Shaping a nanobody against a SnoaL-like protein

The target, from a SnoaL-like domain-containing protein of Hyphomicrobiales: MPASTSAAHDILDLYLRGVAPATPTRVWMALHTGDPGADGTANEVSAANWPSYARQDPAAAAAIATGFSAAAGKASSNLKEMLFPENDGAGNVTITHVTIRTHLTSTTAATCKLIGTLIQPKTAEPGDQLKFKIGEVDWSVE

The starting nanobody: QVQLQESGGGLVQAGGSLRLSCAASGSVSSIDAMGWYRQAPGKQREFVAISGKHIVLEAGSVKGRFTISRDNAKNTVYLQMNSLEPEDTAVYYCNVETKYDEYWGQGTQVTVSA

Computed backbone of the complex, before any changes:
Amino acid sequence: MPASTSAAHDILDLYLRGVAPATPTRVWMALHTGDPGADGTANEVSAANWPSYARQDPAAAAAIATGFSAAAGKASSNLKEMLFPENDGAGNVTITHVTIRTHLTSTTAATCKLIGTLIQPKTAEPGDQLKFKIGEVDWSVE
Amino acid sequence: QVQLQESGGGLVQAGGSLRLSCAASGSVSSIDAMGWYRQAPGKQREFVAISGKHIVLEAGSVKGRFTISRDNAKNTVYLQMNSLEPEDTAVYYCNVETKYDEYWGQGTQVTVSA
Repeated sequence: MPASTSAAHDILDLYLRGVAPATPTRVWMALHTGDPGADGTANEVSAANWPSYARQDPAAAAAIATGFSAAAGKASSNLKEMLFPENDGAGNVTITHVTIRTHLTSTTAATCKLIGTLIQPKTAEPGDQLKFKIGEVDWSVE
Repeated sequence: QVQLQESGGGLVQAGGSLRLSCAASGSVSSIDAMGWYRQAPGKQREFVAISGKHIVLEAGSVKGRFTISRDNAKNTVYLQMNSLEPEDTAVYYCNVETKYDEYWGQGTQVTVSA
């Protein structure tokens, strides 16, 4: 299910109640080592396992709309590569899910909008940098 | 709880420079990121720059002219604004993120005259 609880509520309030959600000033992609849950609050990569980990900006500091394609066919895909910091931890970190957040660091449910399961997990061994190629992060809302 | 004190705004001629400061106090050990946003009259607030633990990002529209920096010992974030243009005229807001909360400064006016 790609929409978080927060995003699902945004959609319902917009179309059934005429209440527009706040427009994000920036979005960030976060990595998860397990199911984030419907709220997106679980299993994000921790500093204990990957000290230099930071969420990444899909638009690479350009205008927010340049990070993902205009929605078509109920889908949107990344237009730019995303490269995460080198894994400076002692062991492998395996990513199974990603989320789209409205804040660089906040972990609250309100700041998580999209939740995605990778088709195949990605593992960062110590010293590796994970890369998501153009088109590899593909979101659809059913 | 985090309290923010902004300073450094004002009127400047095009091509000039200003340095904004935002000092945080209170529960400062909880701060994960500090940044700057701006809002011009009649427009939505927009991202300018953010400094996190392992990432620094400046908006492409200001990259090369604006530089964010941070003094962790003083819990203070700066925005060095060079080569200012009239289009940079806005109220600039300091923003601080913690794990669970977000805090905003009161804003400081920057006006760039032609």

The site is mostly loops, chiefly target Pro51 to Ala61 and His103 to Thr108, along with Trp28 on a strand. The binder's CDR2 meets the first stretch and reaches target Leu104, while its CDR3 follows the second. Numbering is sequential along each chain, not by an antibody scheme. All structures and binding effects here are computed, not measured, and may be mistaken.

Round 1 tries K99P in CDR3. Binder Lys99 rests against target Thr107 and hydrogen-bonds to it through the backbone. What happens to predicted binding in this variant?

Result: It likely stays put, and the starting design remains the current lead. Proline loses the packing but keeps the backbone bonds, which may be what matters here.

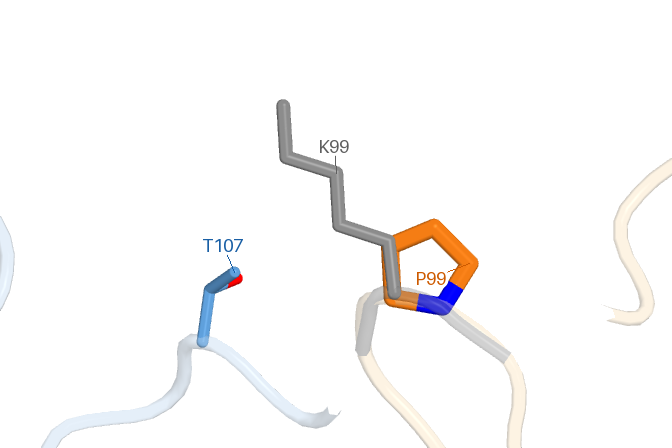
K99P beside target Thr107, with the old side chain gray, the new one orange and the target blue. Here and below, any dashes link polar atoms that lie close in one sampled model; the description keeps to bonds found in a majority of the models.

Binder Thr98 in CDR3 only grazes target Thr105 and Ser106. Would the T98H variant be predicted to bind more weakly than the current lead, or more strongly?

Result: Far more weakly, most likely. No reliable binding position emerges, perhaps because a ring is too bulky here.

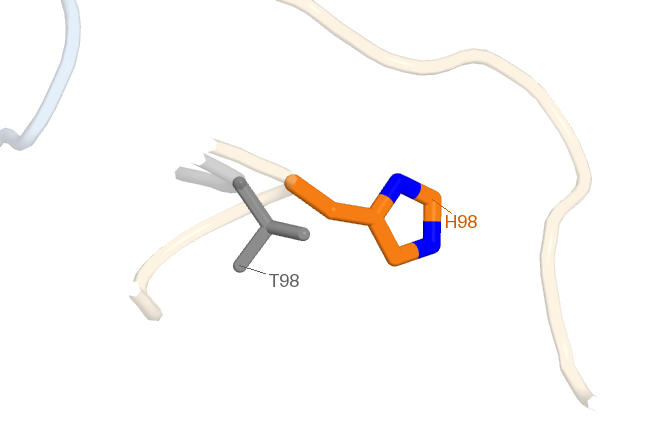
T98H, laid onto the earlier design's pose.

In CDR1, binder Asp32 lies against target Thr105. What happens to binding if we go with D32T?

Result: Predicted binding gets much weaker. The variant cannot be placed with confidence, so contacts offer no explanation, though threonine's branching near the backbone may fit poorly.

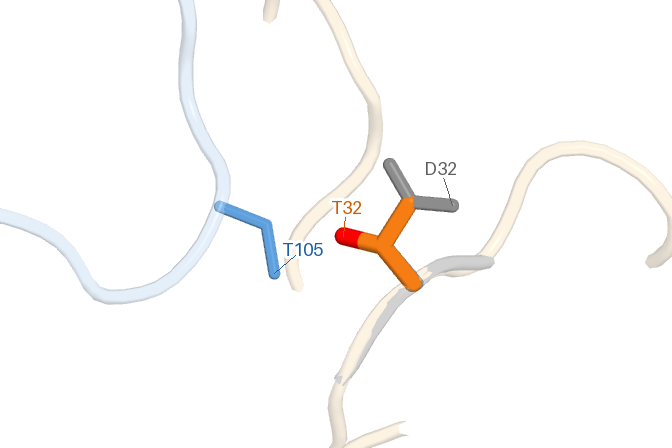
D32T, laid onto the earlier design's pose, with target Thr105.

Binder Ile55 in CDR2 touches target Ala54 and Leu104. What happens to computed binding in the I55L variant?

Result: It likely holds level, and the change is not kept. Leucine retains target Leu104 and trades Ala54 for Trp28, apparently an even exchange of nonpolar contacts.

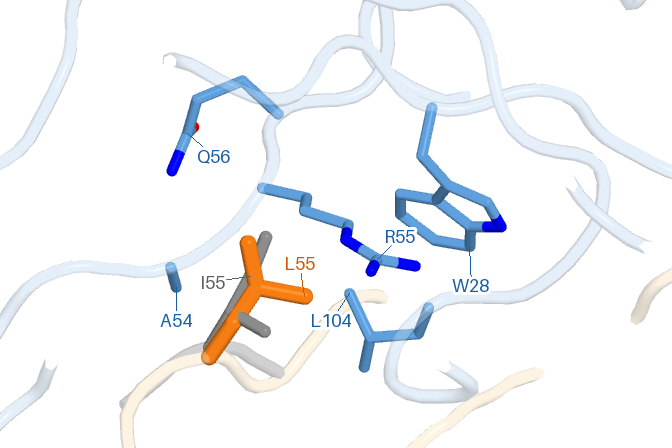
I55L among target Trp28, Ala54 and Leu104.

Round 5 makes I55Y at that same contact with target Ala54 and Leu104. Would predicted binding be weaker or stronger?

Result: Much weaker, most likely. The modelled complex becomes uncertain, suggesting that a space suited to aliphatic side chains cannot take a large ring.

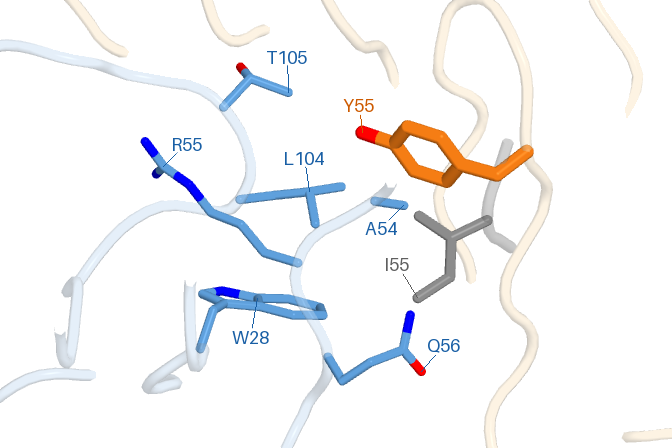
I55Y among target Trp28, Ala54, Leu104 and Thr105.

Binder Gly52, also in CDR2, scarcely reaches target Leu104. What happens if we go with G52Y?

Result: Predicted binding improves, and this becomes the current lead. Binder Tyr52 presses against target Ala54, Leu104 and Thr105, probably filling space that glycine leaves empty. Its neighbours adjust too. Binder Lys53 gains hydrogen bonds to the backbone of target Pro51 and Tyr53, binder His54 lets go of target Pro51, and binder Ile55 loses target Leu104.

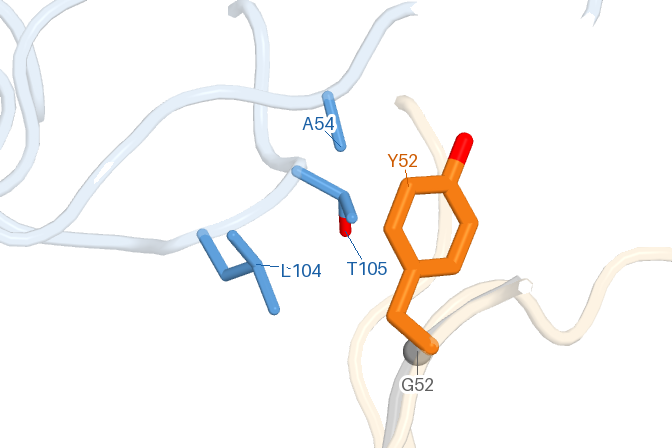
G52Y with target Ala54, Leu104 and Thr105.

With Tyr52 in the binder, its Ile55 rests only on target Ala54. What happens to predicted binding in the I55L variant now?

Result: It likely goes up sharply, and the change is carried forward. Leucine contacts target Leu104 in place of Ala54. Binder Lys53 also settles against target Ser52, while binder Lys99 loses its packing with target Thr107. Leucine seems to restore the hydrophobic contact lost in round 6, which would explain why a previously neutral change now helps.

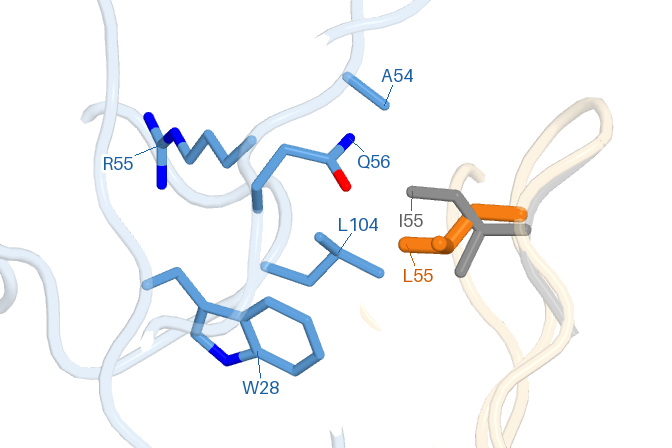
I55L with target Trp28, Ala54 and Leu104.

Binder Glu97 in CDR3 lies against target His103 and Leu104, and hydrogen-bonds to the backbone of Leu104 and Thr105 and to the Thr105 side chain. Would the E97L variant be expected to bind more weakly than the current lead, or more strongly?

Result: Far more weakly, most likely. Leucine hardly reaches those residues. It cannot accept hydrogen bonds as a carboxylate does, so the hold on this loop is probably lost.

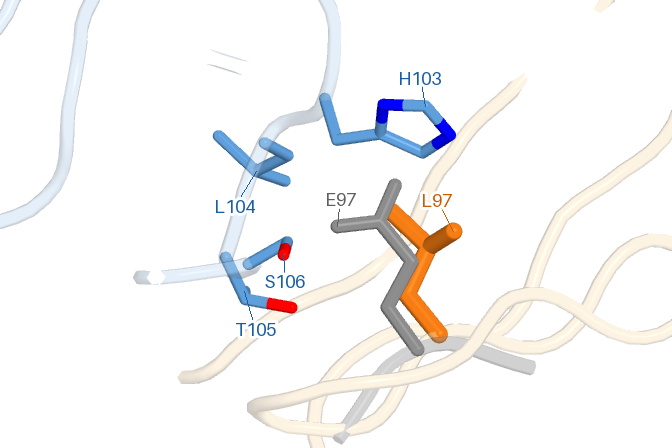
E97L with target His103 through Ser106.

Binder Tyr100 in CDR3 leans on target Thr108. What happens if we go with Y100M?

Result: Binding is predicted to improve, and Met100 joins the current lead. Methionine touches the same target residue, so the contacts do not explain the gain. Its flexible chain may simply fit more easily.

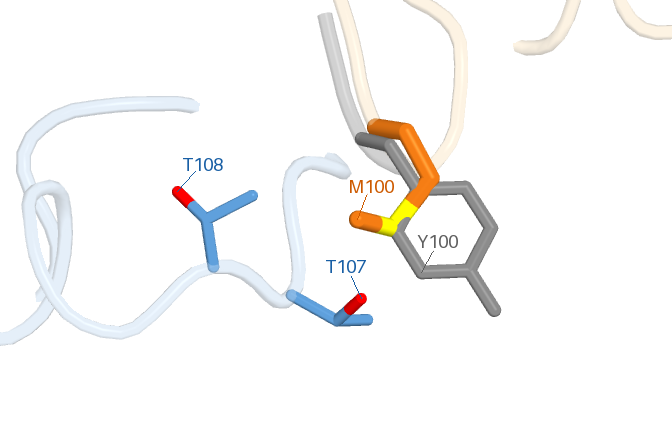
Y100M with target Thr107 and Thr108.

In this design, binder Lys99 again rests against target Thr107, alongside its backbone hydrogen bonds. What happens to modelled binding in the K99P variant this time?

Result: It likely goes down. As in round 1, proline keeps the bonds and loses the packing, so contacts alone cannot account for the difference. Its rigidity might cost more next to binder Met100.

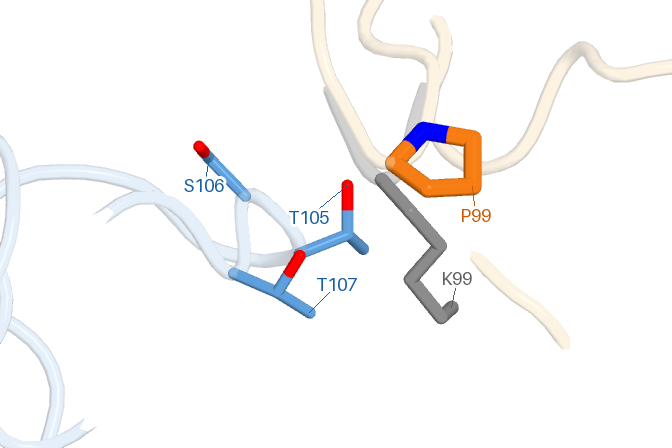
K99P with target Thr105, Ser106 and Thr107.

Binder Leu55 sits against target Leu104. Would L55V make predicted binding weaker or stronger?

Result: Weaker, most likely. Valine only skims target Trp28, Leu104 and Ala54 to Gln56, and seems too short to bridge the gap.

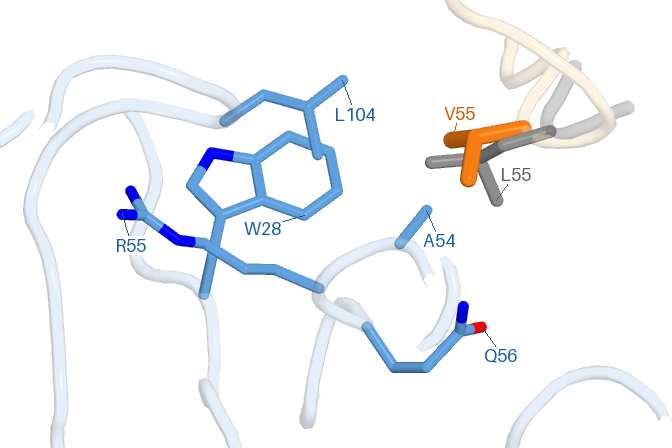
L55V among target Trp28, Ala54 and Leu104.

Binder Lys53 in CDR2 hydrogen-bonds to the backbone of target Pro51 and Tyr53 and touches Ser52 between them. What happens if we go with K53T?

Result: Computed binding gets much weaker. Threonine makes no lasting contact with the target, presumably lacking the length that brings lysine's amine to the backbone carbonyls.

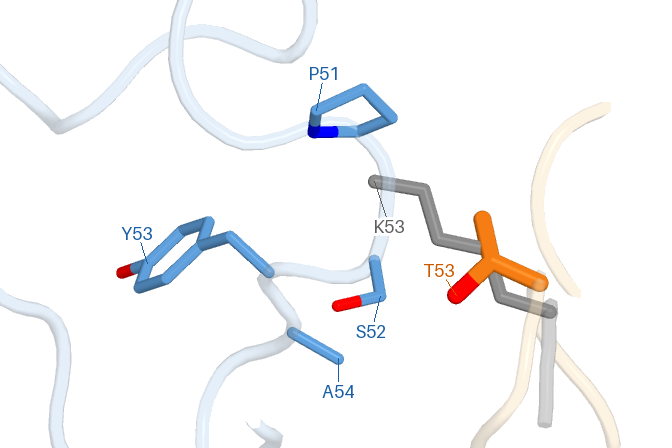
K53T with target Pro51 through Ala54.

Round 13 reverses the charge of binder Glu97, which contacts target His103 to Thr105. What happens to predicted binding in the E97K variant?

Result: It likely falls steeply. No dependable arrangement of the complex appears. Like leucine, lysine cannot accept the loop's hydrogen bonds, a plausible cause of both losses.

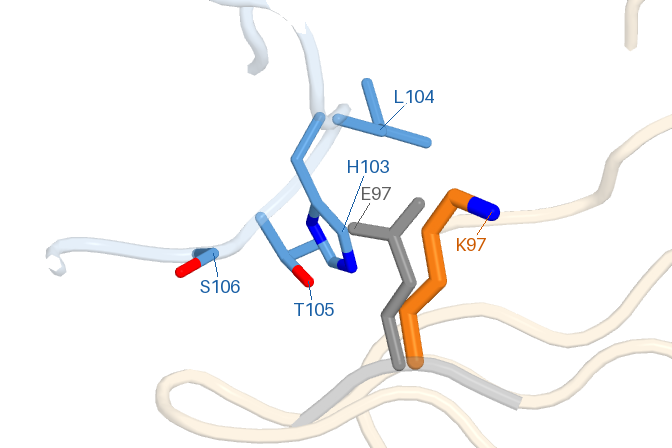
E97K with target His103 through Ser106.

Binder Ala33 in CDR1 lightly brushes target Leu104 and Thr105. Would the A33W variant be predicted to bind more weakly than the current lead, or more strongly?

Result: Far more weakly, most likely. The binder finds no convincing seat on the target, and tryptophan probably crowds the interface. A light contact need not mean spare room.

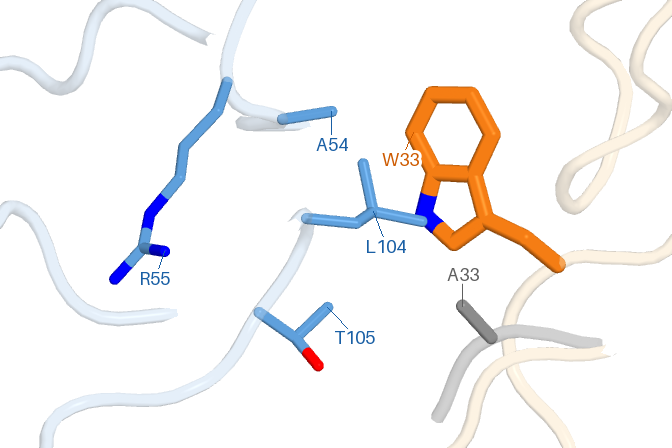
A33W with target Ala54, Arg55, Leu104 and Thr105.

Binder Leu57 in CDR2 contacts target Trp28, Asp57 and Ala61. What happens if we go with L57Q?

Result: Predicted binding is roughly unchanged, so leucine stays. Glutamine still touches target Asp57 and Ala61 and adds a hydrogen bond to that aspartate, while binder Leu55 takes over the contact with target Trp28. Gains and losses appear to cancel.

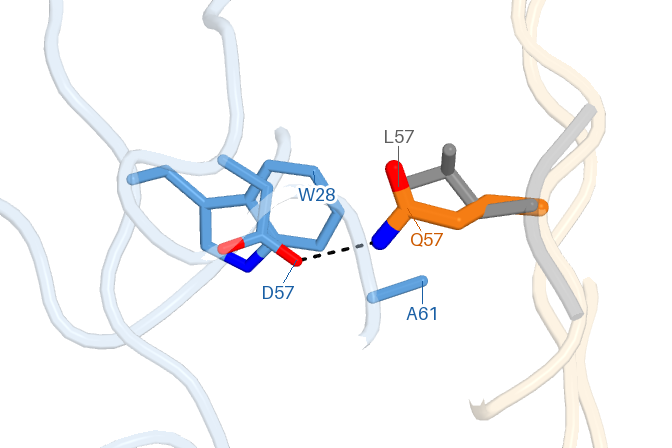
L57Q with target Trp28, Asp57 and Ala61.

Round 16 returns to binder Thr98, at the fringe of target Thr105 and Ser106. What happens to computed binding in the T98F variant?

Result: It likely drops a long way. Phenylalanine finds no stable contact, binder Glu97 loses its packing with target Leu104, and binder Lys99 loses a backbone hydrogen bond to target Thr107. Together with T98H, this suggests that a ring here disturbs the neighbours on either side.

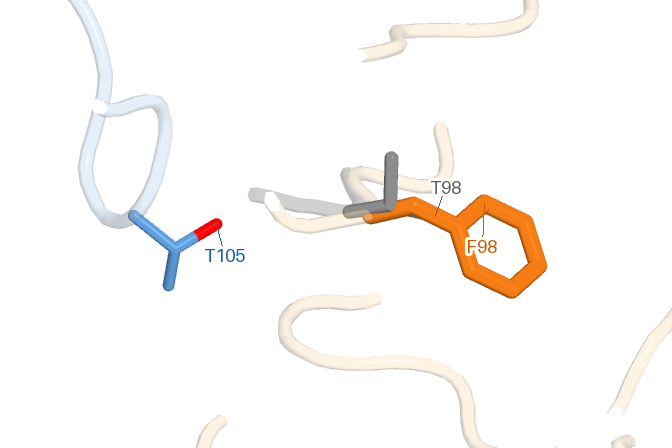
T98F with target Thr105.

Binder Tyr52 covers target Ala54, Leu104 and Thr105. Would Y52V make predicted binding weaker or stronger?

Result: Much weaker, most likely. The variant has no well-defined bound position. Short, branched valine probably cannot span the two target loops as the ring does.

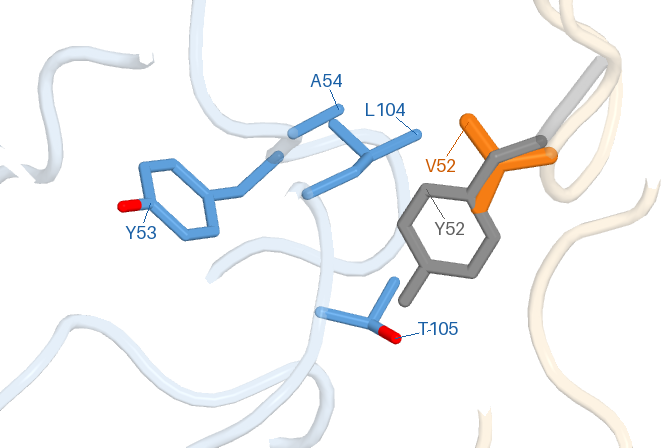
Y52V with target Tyr53, Ala54, Leu104 and Thr105.

Binder Asp32 still lies against target Thr105. What happens to modelled binding if we go with D32L?

Result: Probably very little, and aspartate stays. Leucine keeps the same contact, so the charge seems dispensable. Both residues branch farther from the backbone than threonine, hinting that shape matters more.

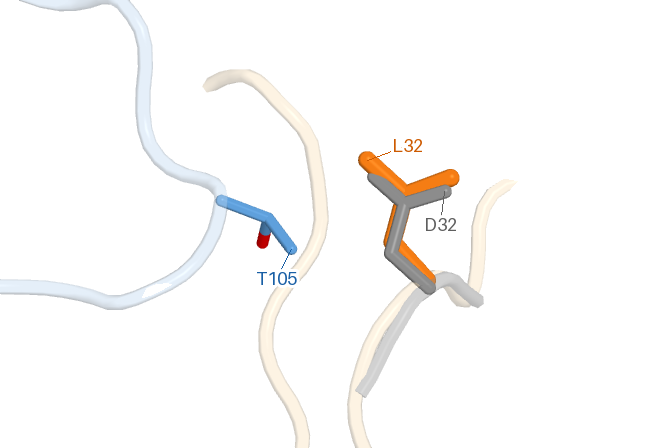
D32L with target Thr105.

The best design carries G52Y, I55L and Y100M, and is predicted to bind far better than the start, with a confidently modelled interface: QVQLQESGGGLVQAGGSLRLSCAASGSVSSIDAMGWYRQAPGKQREFVAISYKHLVLEAGSVKGRFTISRDNAKNTVYLQMNSLEPEDTAVYYCNVETKMDEYWGQGTQVTVSA

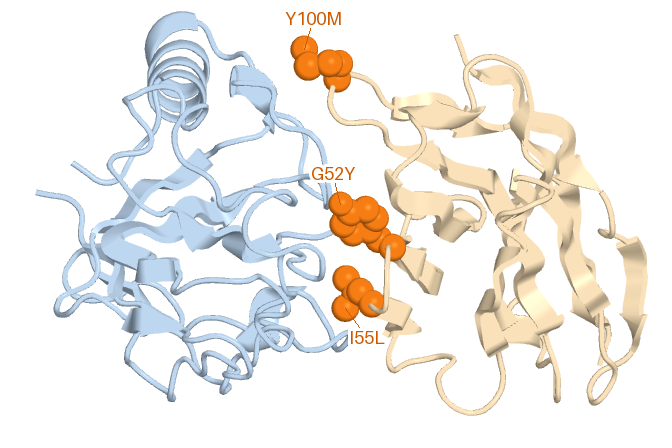
The whole final complex, with the target pale blue, the binder pale orange and the side chains that differ from the start as orange spheres.

What does this target want from a binder? The predictions favor close packing around target Leu104 and Thr105, supported by hydrogen bonds to loop backbone. In the binder's CDR2, that means an aromatic Tyr52, a long hydrogen-bond donor in Lys53 and, once Tyr52 is present, leucine at 55. In its CDR3, they favor the Glu97 carboxylate, a small Thr98, Lys99 with its backbone paired to target Thr107, and methionine over tyrosine at 100. The binder has some freedom at 32, which accepts aspartate or leucine, and at 57, which accepts leucine or glutamine.

The predictions weigh against rings at binder positions 33, 55 and 98, against short side chains branched near the backbone at 32, 52, 53 and 55, against a nonpolar or positive residue at 97, and against proline at 99 once the other changes are in place.